Q: How can a small helical protein grip a surface where greasy side chains lie among histidines and charged groups? It has to cover the nonpolar patches without burying polar atoms unpaired. The surface belongs to an NmrA family protein from Paenibacillus, and the binder has 63 residues.

Target: MSIVITGANGRLGSLIIQELLHHVSPDQIVACVRRMESGKSWEDQGITVRFCNYDEPASLEKAFVGASRLLFISSPHPDDTVRMRQHAHVIEAAKKANVGHIFYTSFAFPEHSDISLTHLHLATEHAIRTTGIPYTFLRNGLYMDFIEALDVNASILTGNLRIHPGSWKFNAVTRSDLGAVHRGSIIR

Starting binder: MKVTREDYIKFYEENKDKLSESQIDIGFKGYIIAKIMGLSAEEFVEKFKEAVKNSDEFDAFLA

The two are predicted to dock like this:
Amino acid sequence: MSIVITGANGRLGSLIIQELLHHVSPDQIVACVRRMESGKSWEDQGITVRFCNYDEPASLEKAFVGASRLLFISSPHPDDTVRMRQHAHVIEAAKKANVGHIFYTSFAFPEHSDISLTHLHLATEHAIRTTGIPYTFLRNGLYMDFIEALDVNASILTGNLRIHPGSWKFNAVTRSDLGAVHRGSIIR
Amino acid sequence: MKVTREDYIKFYEENKDKLSESQIDIGFKGYIIAKIMGLSAEEFVEKFKEAVKNSDEFDAFLA
């Protein structure tokens, strides 16, 4: 079983990998990084590191080889046109690599996201649905939803996941500058 | 047969009276992604038409 994680050196990706190490062997994790030298810390922990650039489709196809699960962390690019192109590259590469299951970090805190970004997340969800690959859309902003959905032993997940809250919420708070959507559902 | 601008325009014209501004924007972004992925017109129309006709998916989530 191979869990491939895009954006491994990002804030969310690094937190997910650190939590995964409590639940799976490091040799089951593939950390995708934009620069191989930035993956040394993961390699020192026994994690496989692969080069992954959303603007280079061939890198994605190679990185996703053997993925039973792919965590697709949404593009951080500020330009929606570039972001859509990058998302299309990831989804097409996942399809070509025949990945077993796509987990996508969709909108997590609607009251903290602009409406245009939320529309882009929904459009990405629809595009993932076209692949025929099993999928899970992570809309809660909590990395523990990913952990629980990975078909790992649920008894291992329960207590420790609730000890590691907060950093996802911090990302959502930095997005609250769009005052028109400050209220809304709290995602756990 | 990859989805074209004309396929999107046809989809839009057939459904615009039933769509909110949000659904229109989601559909357009979905068309852009589908085009870059190289989806067929059939793949695009079937999946996005189904999602757009499920008119409350986005609005219900935001409510």
């Amino acid at each position: 079983m191979s869990i491939v994680i895009t954006g491994a050196n990002g804030r969310l990706g690094s937190l997910i990998i650190q939590e995964l190490l409590h639940h799976v062997s490091p040799d089951q994790i593939v950390a995708c990084v934009r620069r191989m030298e930035s993956g040394k810390s993961w390699e020192d922990q026994g994690i496989t590191v692969r080069f992954c650039n959303y603007d280079e489709p061939a890198s994605l196809e190679k990185a996703f080889v053997g993925a039973s699960r792919l965590l697709f962390i949404s593009s951080p690019h500020p330009d929606d046109t570039v972001r859509m192109r990058q998302h299309a590259h990831v989804i097409e590469a996942a399809k070509k690599a025949n990945v077993g299951h796509i987990f996508y970090t969709s909108f997590a805190f609607p009251e903290h996201s602009d409406i245009s970004l939320t529309h882009l997340h929904l459009a990405t969800e629809h595009a993932i649905r076209t692949t025929g690959i099993p999928y899970t859309f992570l809309r809660n902003g909590l990395y523990m939803d990913f952990i629980e959905a990975l078909d790992v032993n649920a008894s291992i997940l329960t207590g420790n996941l609730r000890i590691h809250p907060g950093s996802w919420k911090f990302n959502a708070v930095t997005r609250s500058d769009l005052g028109a959507v400050h209220r809304g559902s709290i995602i756990r | 047969m990859k989805v074209t601008r004309e396929d999107y325009i046809k989809f839009y014209e057939e459904n615009k009276d039933k769509l909110s501004e949000s659904q229109i924007d989601i559909g357009f972004k979905g068309y852009i992604i589908a085009k870059i992925m190289g989806l067929s017109a059939e793949e695009f129309v079937e999946k996005f038409k189904e999602a757009v006709k499920n008119s409350d998916e986005f609005d219900a989530f935001l409510a």

A: The binder lays its second helix along a mostly helical face of the target, supported by its third helix and tail. Edits always refer to the binder, and residues numbered above 63 are the target's. Structures and outcomes are computed rather than measured, with each edit judged by how a model scores the predicted interface.

Q: What does p.Ile26Val + p.Leu39Val + p.Lys47Arg do?

A: Computed binding goes up, making this the running best. Val26, in the second helix, keeps isoleucine's contacts with target His119, Leu122 and Ala123 despite being smaller. Loop residue 39 and third-helix residue 47 still only graze the target, so the contacts do not explain the gain.

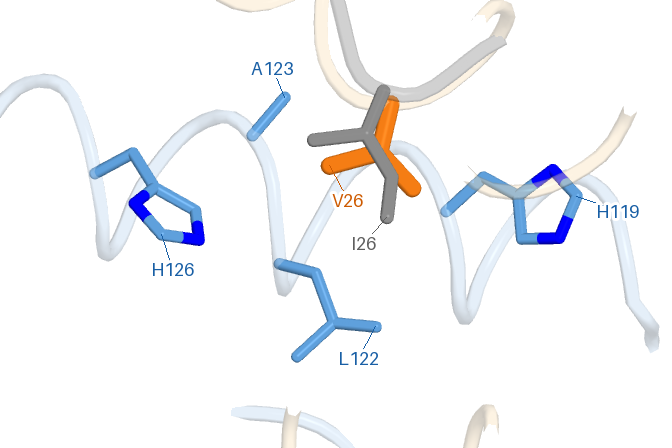
The edit p.Ile26Val beside His119, Leu122 and Ala123, with the old side chain gray, the new one orange and target residues blue. These views use one predicted model apiece and draw its polar contacts as dashes; the discussion ignores those that don't recur across predictions.

Q: And p.Asp25Pro + p.Arg47Met?

A: Predicted affinity falls sharply, and both edits are dropped. The binder has no reliable placement. Asp25 hydrogen-bonds to target His119, whereas proline cannot make that side-chain bond and tends to disrupt a helix. That is the likelier cause, though Met47 is not tested separately.

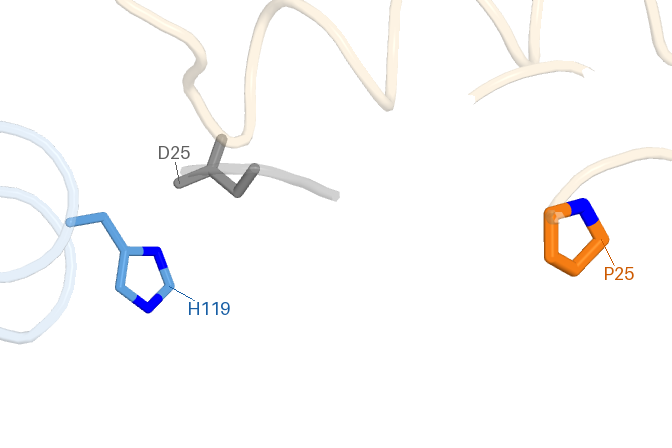
The edit p.Asp25Pro near target His119, with the variant laid onto the earlier pose.

Q: What about p.Ile33Val alone?

A: It brings a large predicted loss and is rejected. Ile33, in the second helix, packs against target Met84, Ala88, Ala123 and Ala127. Removing one carbon leaves the pose uncertain, perhaps because valine cannot reach far enough into the hollow over those small alanines.

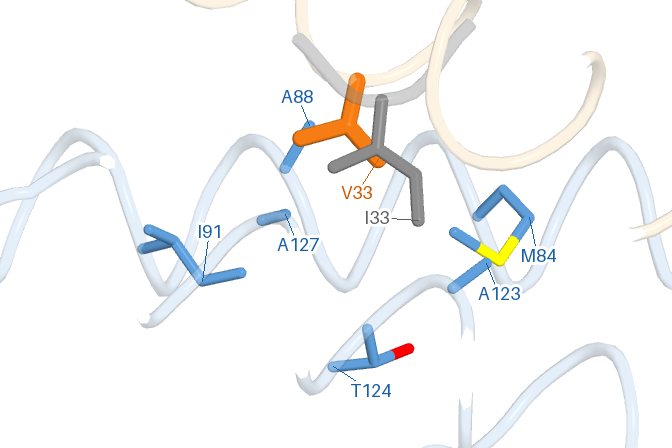
The edit p.Ile33Val among target Met84, Ala88, Ala123 and Ala127.

Q: How does p.Lys29Glu + p.Phe58Tyr fare?

A: It is far inferior by the score and is set aside. No dependable pose emerges. In the running best, Lys29 lies against target Met84, His119 and Leu120, and the tail's Phe58 against His126. Glutamate shortens the side chain and reverses its charge, which may be unwelcome near target Asp80, but either edit could be responsible.

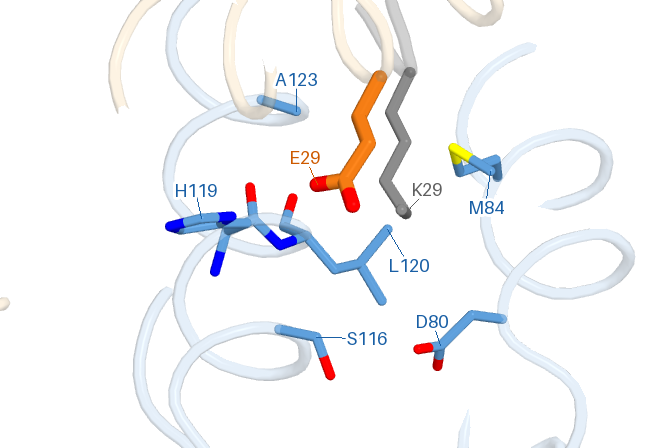
The edit p.Lys29Glu near target Asp80, Met84, His119 and Leu120.

Q: What comes of p.Glu57Asp?

A: A predicted gain, and a new running best. This tail glutamate pairs with target arginines in the starting design but has no steady partner by this round. The shorter aspartate forms a salt bridge with target Lys169, which plausibly helps, although Lys29 loses contact with Leu120.

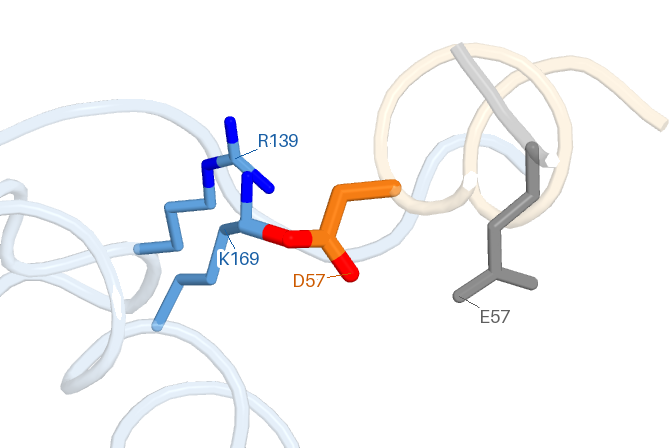
The edit p.Glu57Asp near target Arg139 and Lys169, with the old binder laid onto the new pose.

Q: Next, p.Gly27Ala + p.Ile36Phe?

A: Predicted affinity rises, and both are kept. The pose shifts: Ile36 meets target Arg85 and Ala88, while the larger Phe36 reaches Ile91, Glu92 and Lys95. Binder Met37 moves from Ala88 and Ile91 toward Lys95. Ala27 has no steady contact but may stiffen the second helix, so the credit cannot be divided.

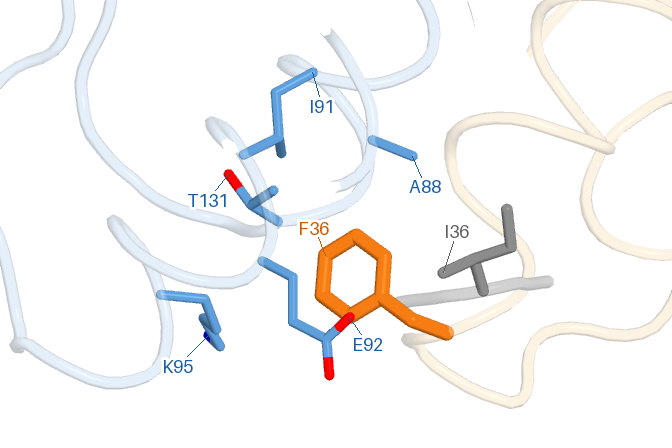
The edit p.Ile36Phe beside target Ile91, Glu92 and Lys95, with the old binder laid onto the new pose.

Q: And p.Lys29Leu + p.Phe36Ala + p.Arg47Leu?

A: Computed binding goes down steeply, so the running best stands. The binder cannot be placed with confidence. Alanine removes the ring covering target Ile91, Glu92 and Lys95, and the leucines remove two positive charges, including that of Lys29 beside Met84. Any of these could contribute.

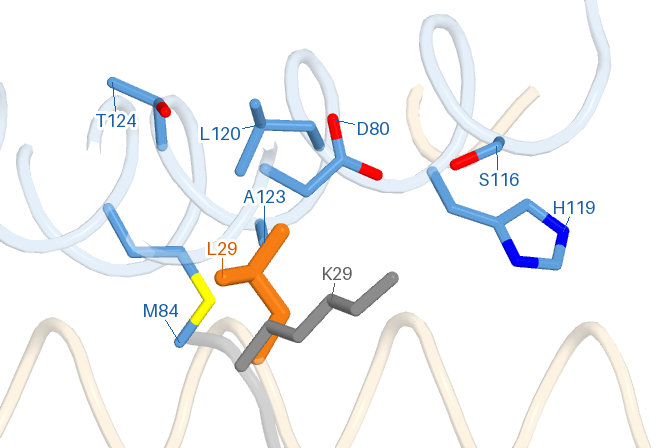
The edit p.Lys29Leu near target Asp80 and Met84, with the variant laid onto the earlier pose.

Q: What of p.Val26Ile + p.Phe36Ala + p.Ala41Val + p.Arg47Lys?

A: The set is inferior by the score and is discarded. In a shifted pose, Ala36 merely brushes target Glu92, so lost packing is a reasonable suspect. Ile26 meets the same residues as valine, while Val41 and Lys47 make no steady contact. Since a pose survives here, Ala36 alone probably does not explain the previous round.

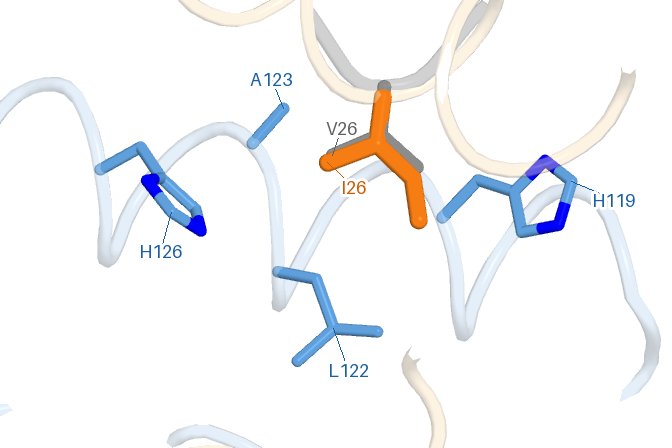
The edit p.Val26Ile beside target His119, Leu122, Ala123 and His126.

Q: How about p.Gln23Phe + p.Val26Met + p.Gly30Phe?

A: The predicted loss is large, and nothing is kept. No trustworthy pose remains. Gln23 has no steady partner, but Val26 sits against the target helix and Gly30 just skims its Ala123 and Ala127. A longer chain and a ring in that narrow space may wedge the helices apart.

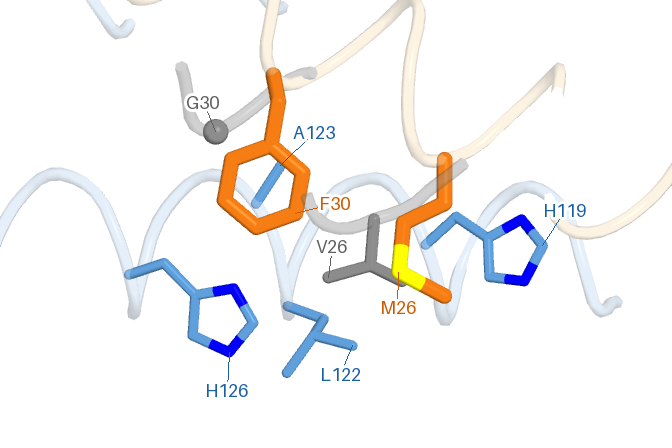
The edits p.Val26Met + p.Gly30Phe near target His119, Leu122, Ala123 and His126.

Q: What follows from p.Phe36Val + p.Phe58Tyr + p.Phe61Tyr?

A: Computed binding is about level, and the running best stays. Val36 packs on target Ala88 and Glu92, while binder Met37 picks up Ile91 and Glu92, perhaps making up for the missing ring. In the tail, residue 58 trades Leu122 for Arg139, and residue 61 leaves Pro110. Tyr58 is tolerated here, which casts more suspicion on Glu29 in the fourth round.

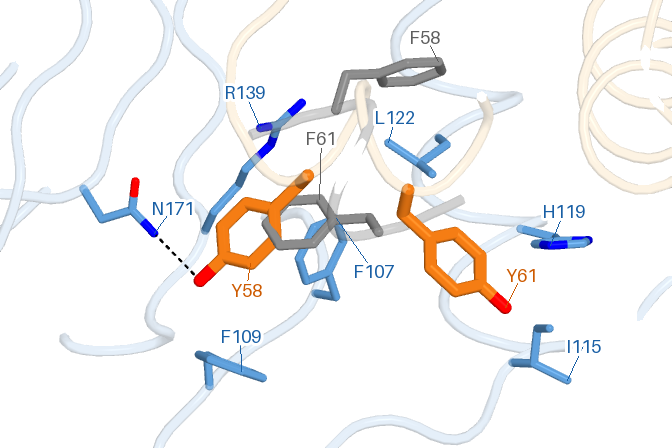
The edits p.Phe58Tyr + p.Phe61Tyr near target Phe107, Leu122 and Arg139.

Q: And p.Asp25Tyr + p.Val26Gln + p.Phe36Tyr?

A: Predicted affinity falls a long way, and the edits are abandoned. The binder adopts a different pose. Tyr25 loses the hydrogen bond to target His119, Gln26 leaves valine's patch to bond with His126, and Tyr36 moves to Arg85 and Ala88. The new polar contact seems a poor exchange for the old fit around His119.

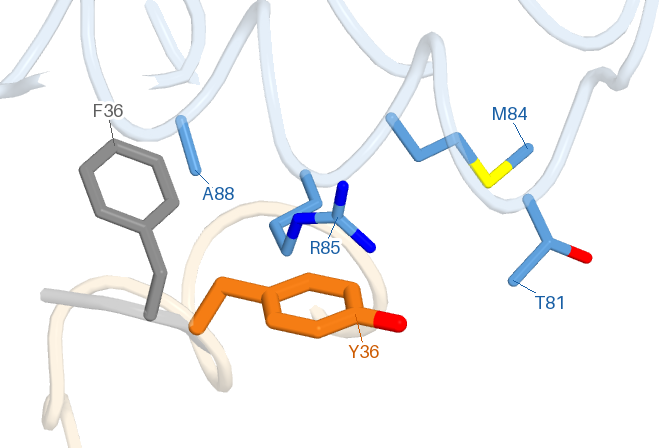
The edit p.Phe36Tyr near target Arg85 and Ala88, with the old binder laid onto the new pose.

Q: What happens with p.Phe36Val + p.Met37Tyr + p.Ala51Asn + p.Ala60Glu?

A: This is superior by the score and becomes the running best. Met37 offers only packing, against target Lys95, Thr130 and Thr131. Tyr37 covers Ile91, Glu92, Lys95 and Thr131, and hydrogen-bonds to Thr130 and the backbone of Ala127. Val36 settles on Ala88 and Glu92, the third helix's Asn51 adds His126 to its Arg129 contact, and Glu60 finds no steady partner. Tyrosine's mix of ring and hydroxyl looks the likeliest contributor, though it is not isolated.

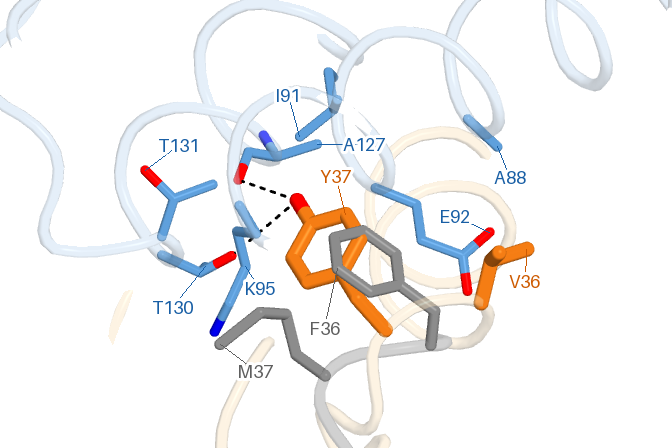
The edits p.Met37Tyr + p.Phe36Val among target Ala88, Ile91, Glu92, Lys95, Ala127 and Thr130.

Q: And p.Val26Ile + p.Tyr37Met + p.Asp57Glu?

A: Computed binding goes down, so these reversions are not adopted. Met37 packs on the same four residues as tyrosine but lacks both hydrogen bonds. Glu57 loses the salt bridge that Asp57 now makes with target Arg139, and Ile26 keeps valine's partners. The result fits a role for polar contacts without singling one out.

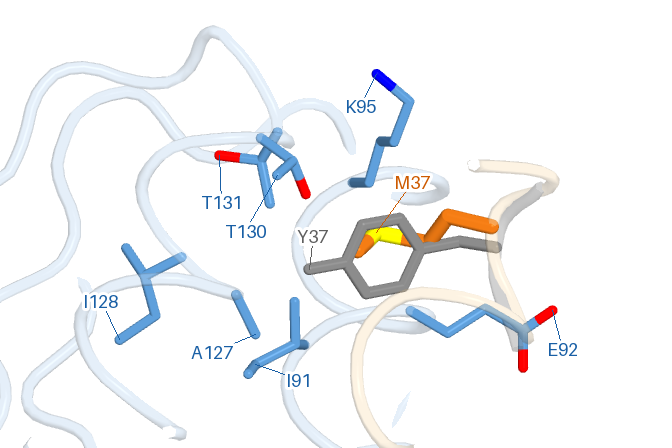
The edit p.Tyr37Met near target Ile91, Lys95, Ala127 and Thr130.

Q: What does p.Ile33Leu + p.Phe44His + p.Glu60Pro give?

A: A large predicted loss, leaving the running best in place. Leu33 adds target Ala123 and Thr124 to its contacts, but the pose shifts and Asp57 swaps Arg139 for Arg129. In the third helix, His44 keeps His126 but loses phenylalanine's contact with Thr130. Pro60 has no steady partner. Leucine's different branching may spoil the fit, though the other edits cloud that reading.

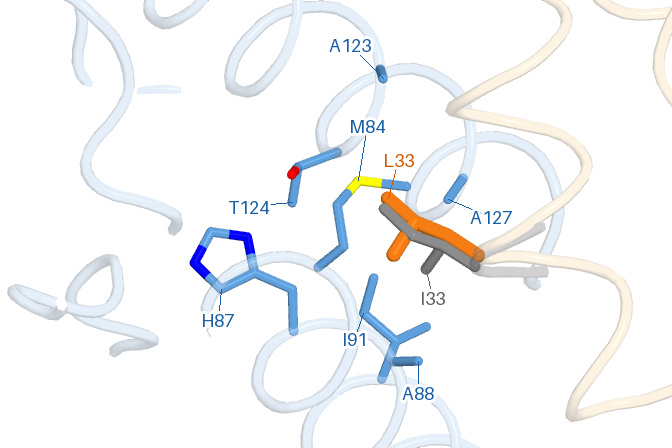
The edit p.Ile33Leu among target Met84, His87, Ala88, Ala123, Thr124 and Ala127.

Q: How does p.Phe61Val do?

A: Predicted affinity is essentially unchanged, and Phe61 stays. Valine keeps the contact with target Pro110 and adds Phe107, so this tail position does not appear to need a ring.

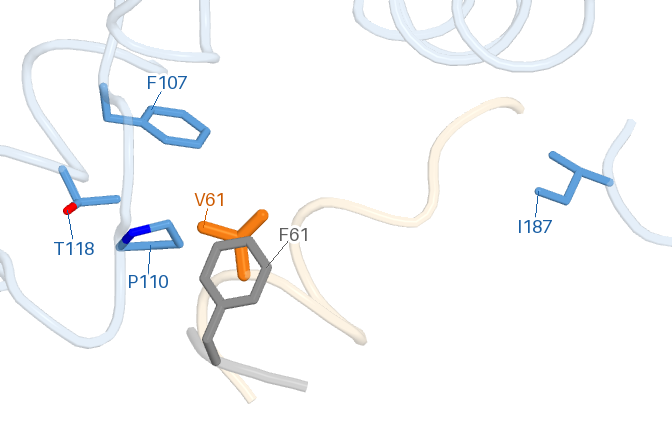
The edit p.Phe61Val beside target Phe107 and Pro110.

Q: And p.Asp56Pro + p.Glu60Asn?

A: The score is much the same, and neither is carried forward. Residue 56 loses a faint contact with target Arg183, and residue 60 still has no steady partner. Asp57 gives up Arg139 and Leu122 but also escapes the like charge of Glu125, while binder Phe58 and Phe61 take up Leu122. The tail seems to have several comparable arrangements.

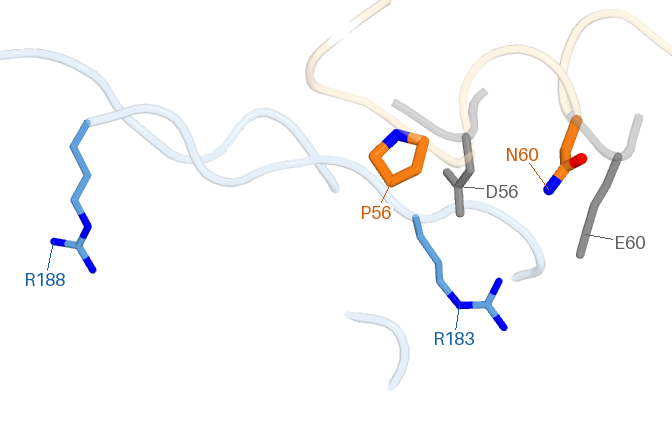
The edits p.Asp56Pro + p.Glu60Asn near target Arg183 and Arg188.

Q: What about p.Lys29Leu + p.Asp56Glu?

A: Predicted affinity falls heavily, and the pair is rejected. The pose becomes unreliable. Asp56 hardly reaches target Arg183 and tolerates proline, so suspicion rests on losing Lys29 beside Met84. Leucine is nonpolar enough for that neighbor, suggesting that lysine's length or charge matters.

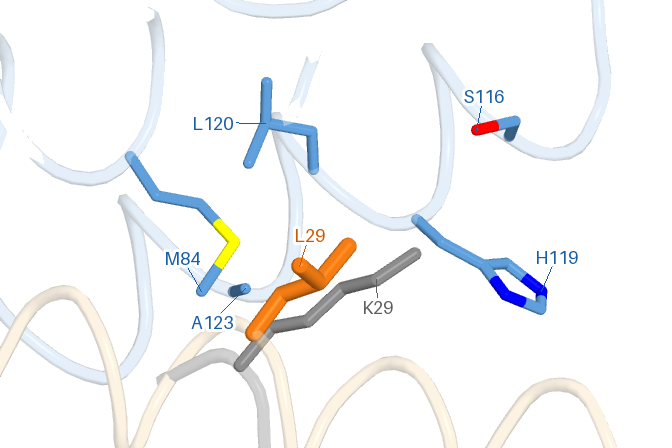
The edit p.Lys29Leu near target Met84 and His119, with the variant laid onto the earlier pose.

Q: Which design is best overall?

A: The one from round twelve, which is far superior to the start by the score and has a confidently predicted interface. It carries p.Ile26Val + p.Gly27Ala + p.Ile36Val + p.Met37Tyr + p.Leu39Val + p.Lys47Arg + p.Ala51Asn + p.Glu57Asp + p.Ala60Glu.

Final binder: MKVTREDYIKFYEENKDKLSESQIDVAFKGYIIAKVYGVSAEEFVERFKENVKNSDDFDEFLA

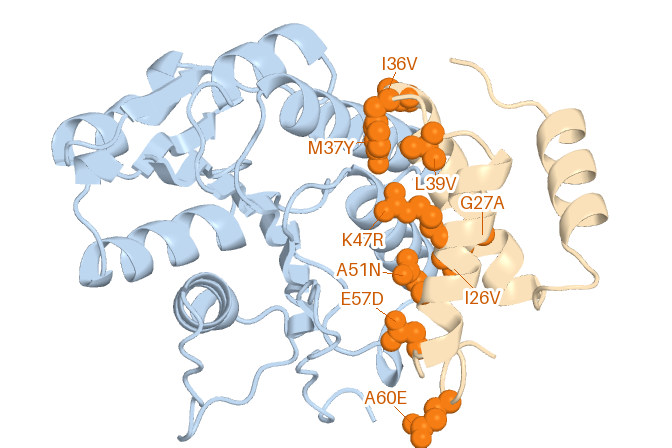
The final complex, with the target pale blue, the binder pale orange and side chains that differ from the start as orange spheres.

Q: What does this target want from a binder?

A: The predictions favor a closely fitted second helix. It has Asp25 hydrogen-bonding to target His119, a compact Val26 against Leu122 and Ala123, Lys29 beside Met84, and Ile33 between Met84, Ala88 and Ala127. At its far end, they favor a modest nonpolar residue at 36 next to Tyr37, which both packs and hydrogen-bonds. The third helix supports it with Phe44, Phe48 and Asn51 on target His126 and Arg47 on Thr130. The tail is more forgiving, with Asp57 preferred to glutamate and either phenylalanine or valine at 61.

The clearest thing to avoid is shortening Ile33. Replacing Asp25 or Lys29, crowding positions 26 and 30, and trimming 36 to alanine also accompany predicted losses, though always alongside other edits.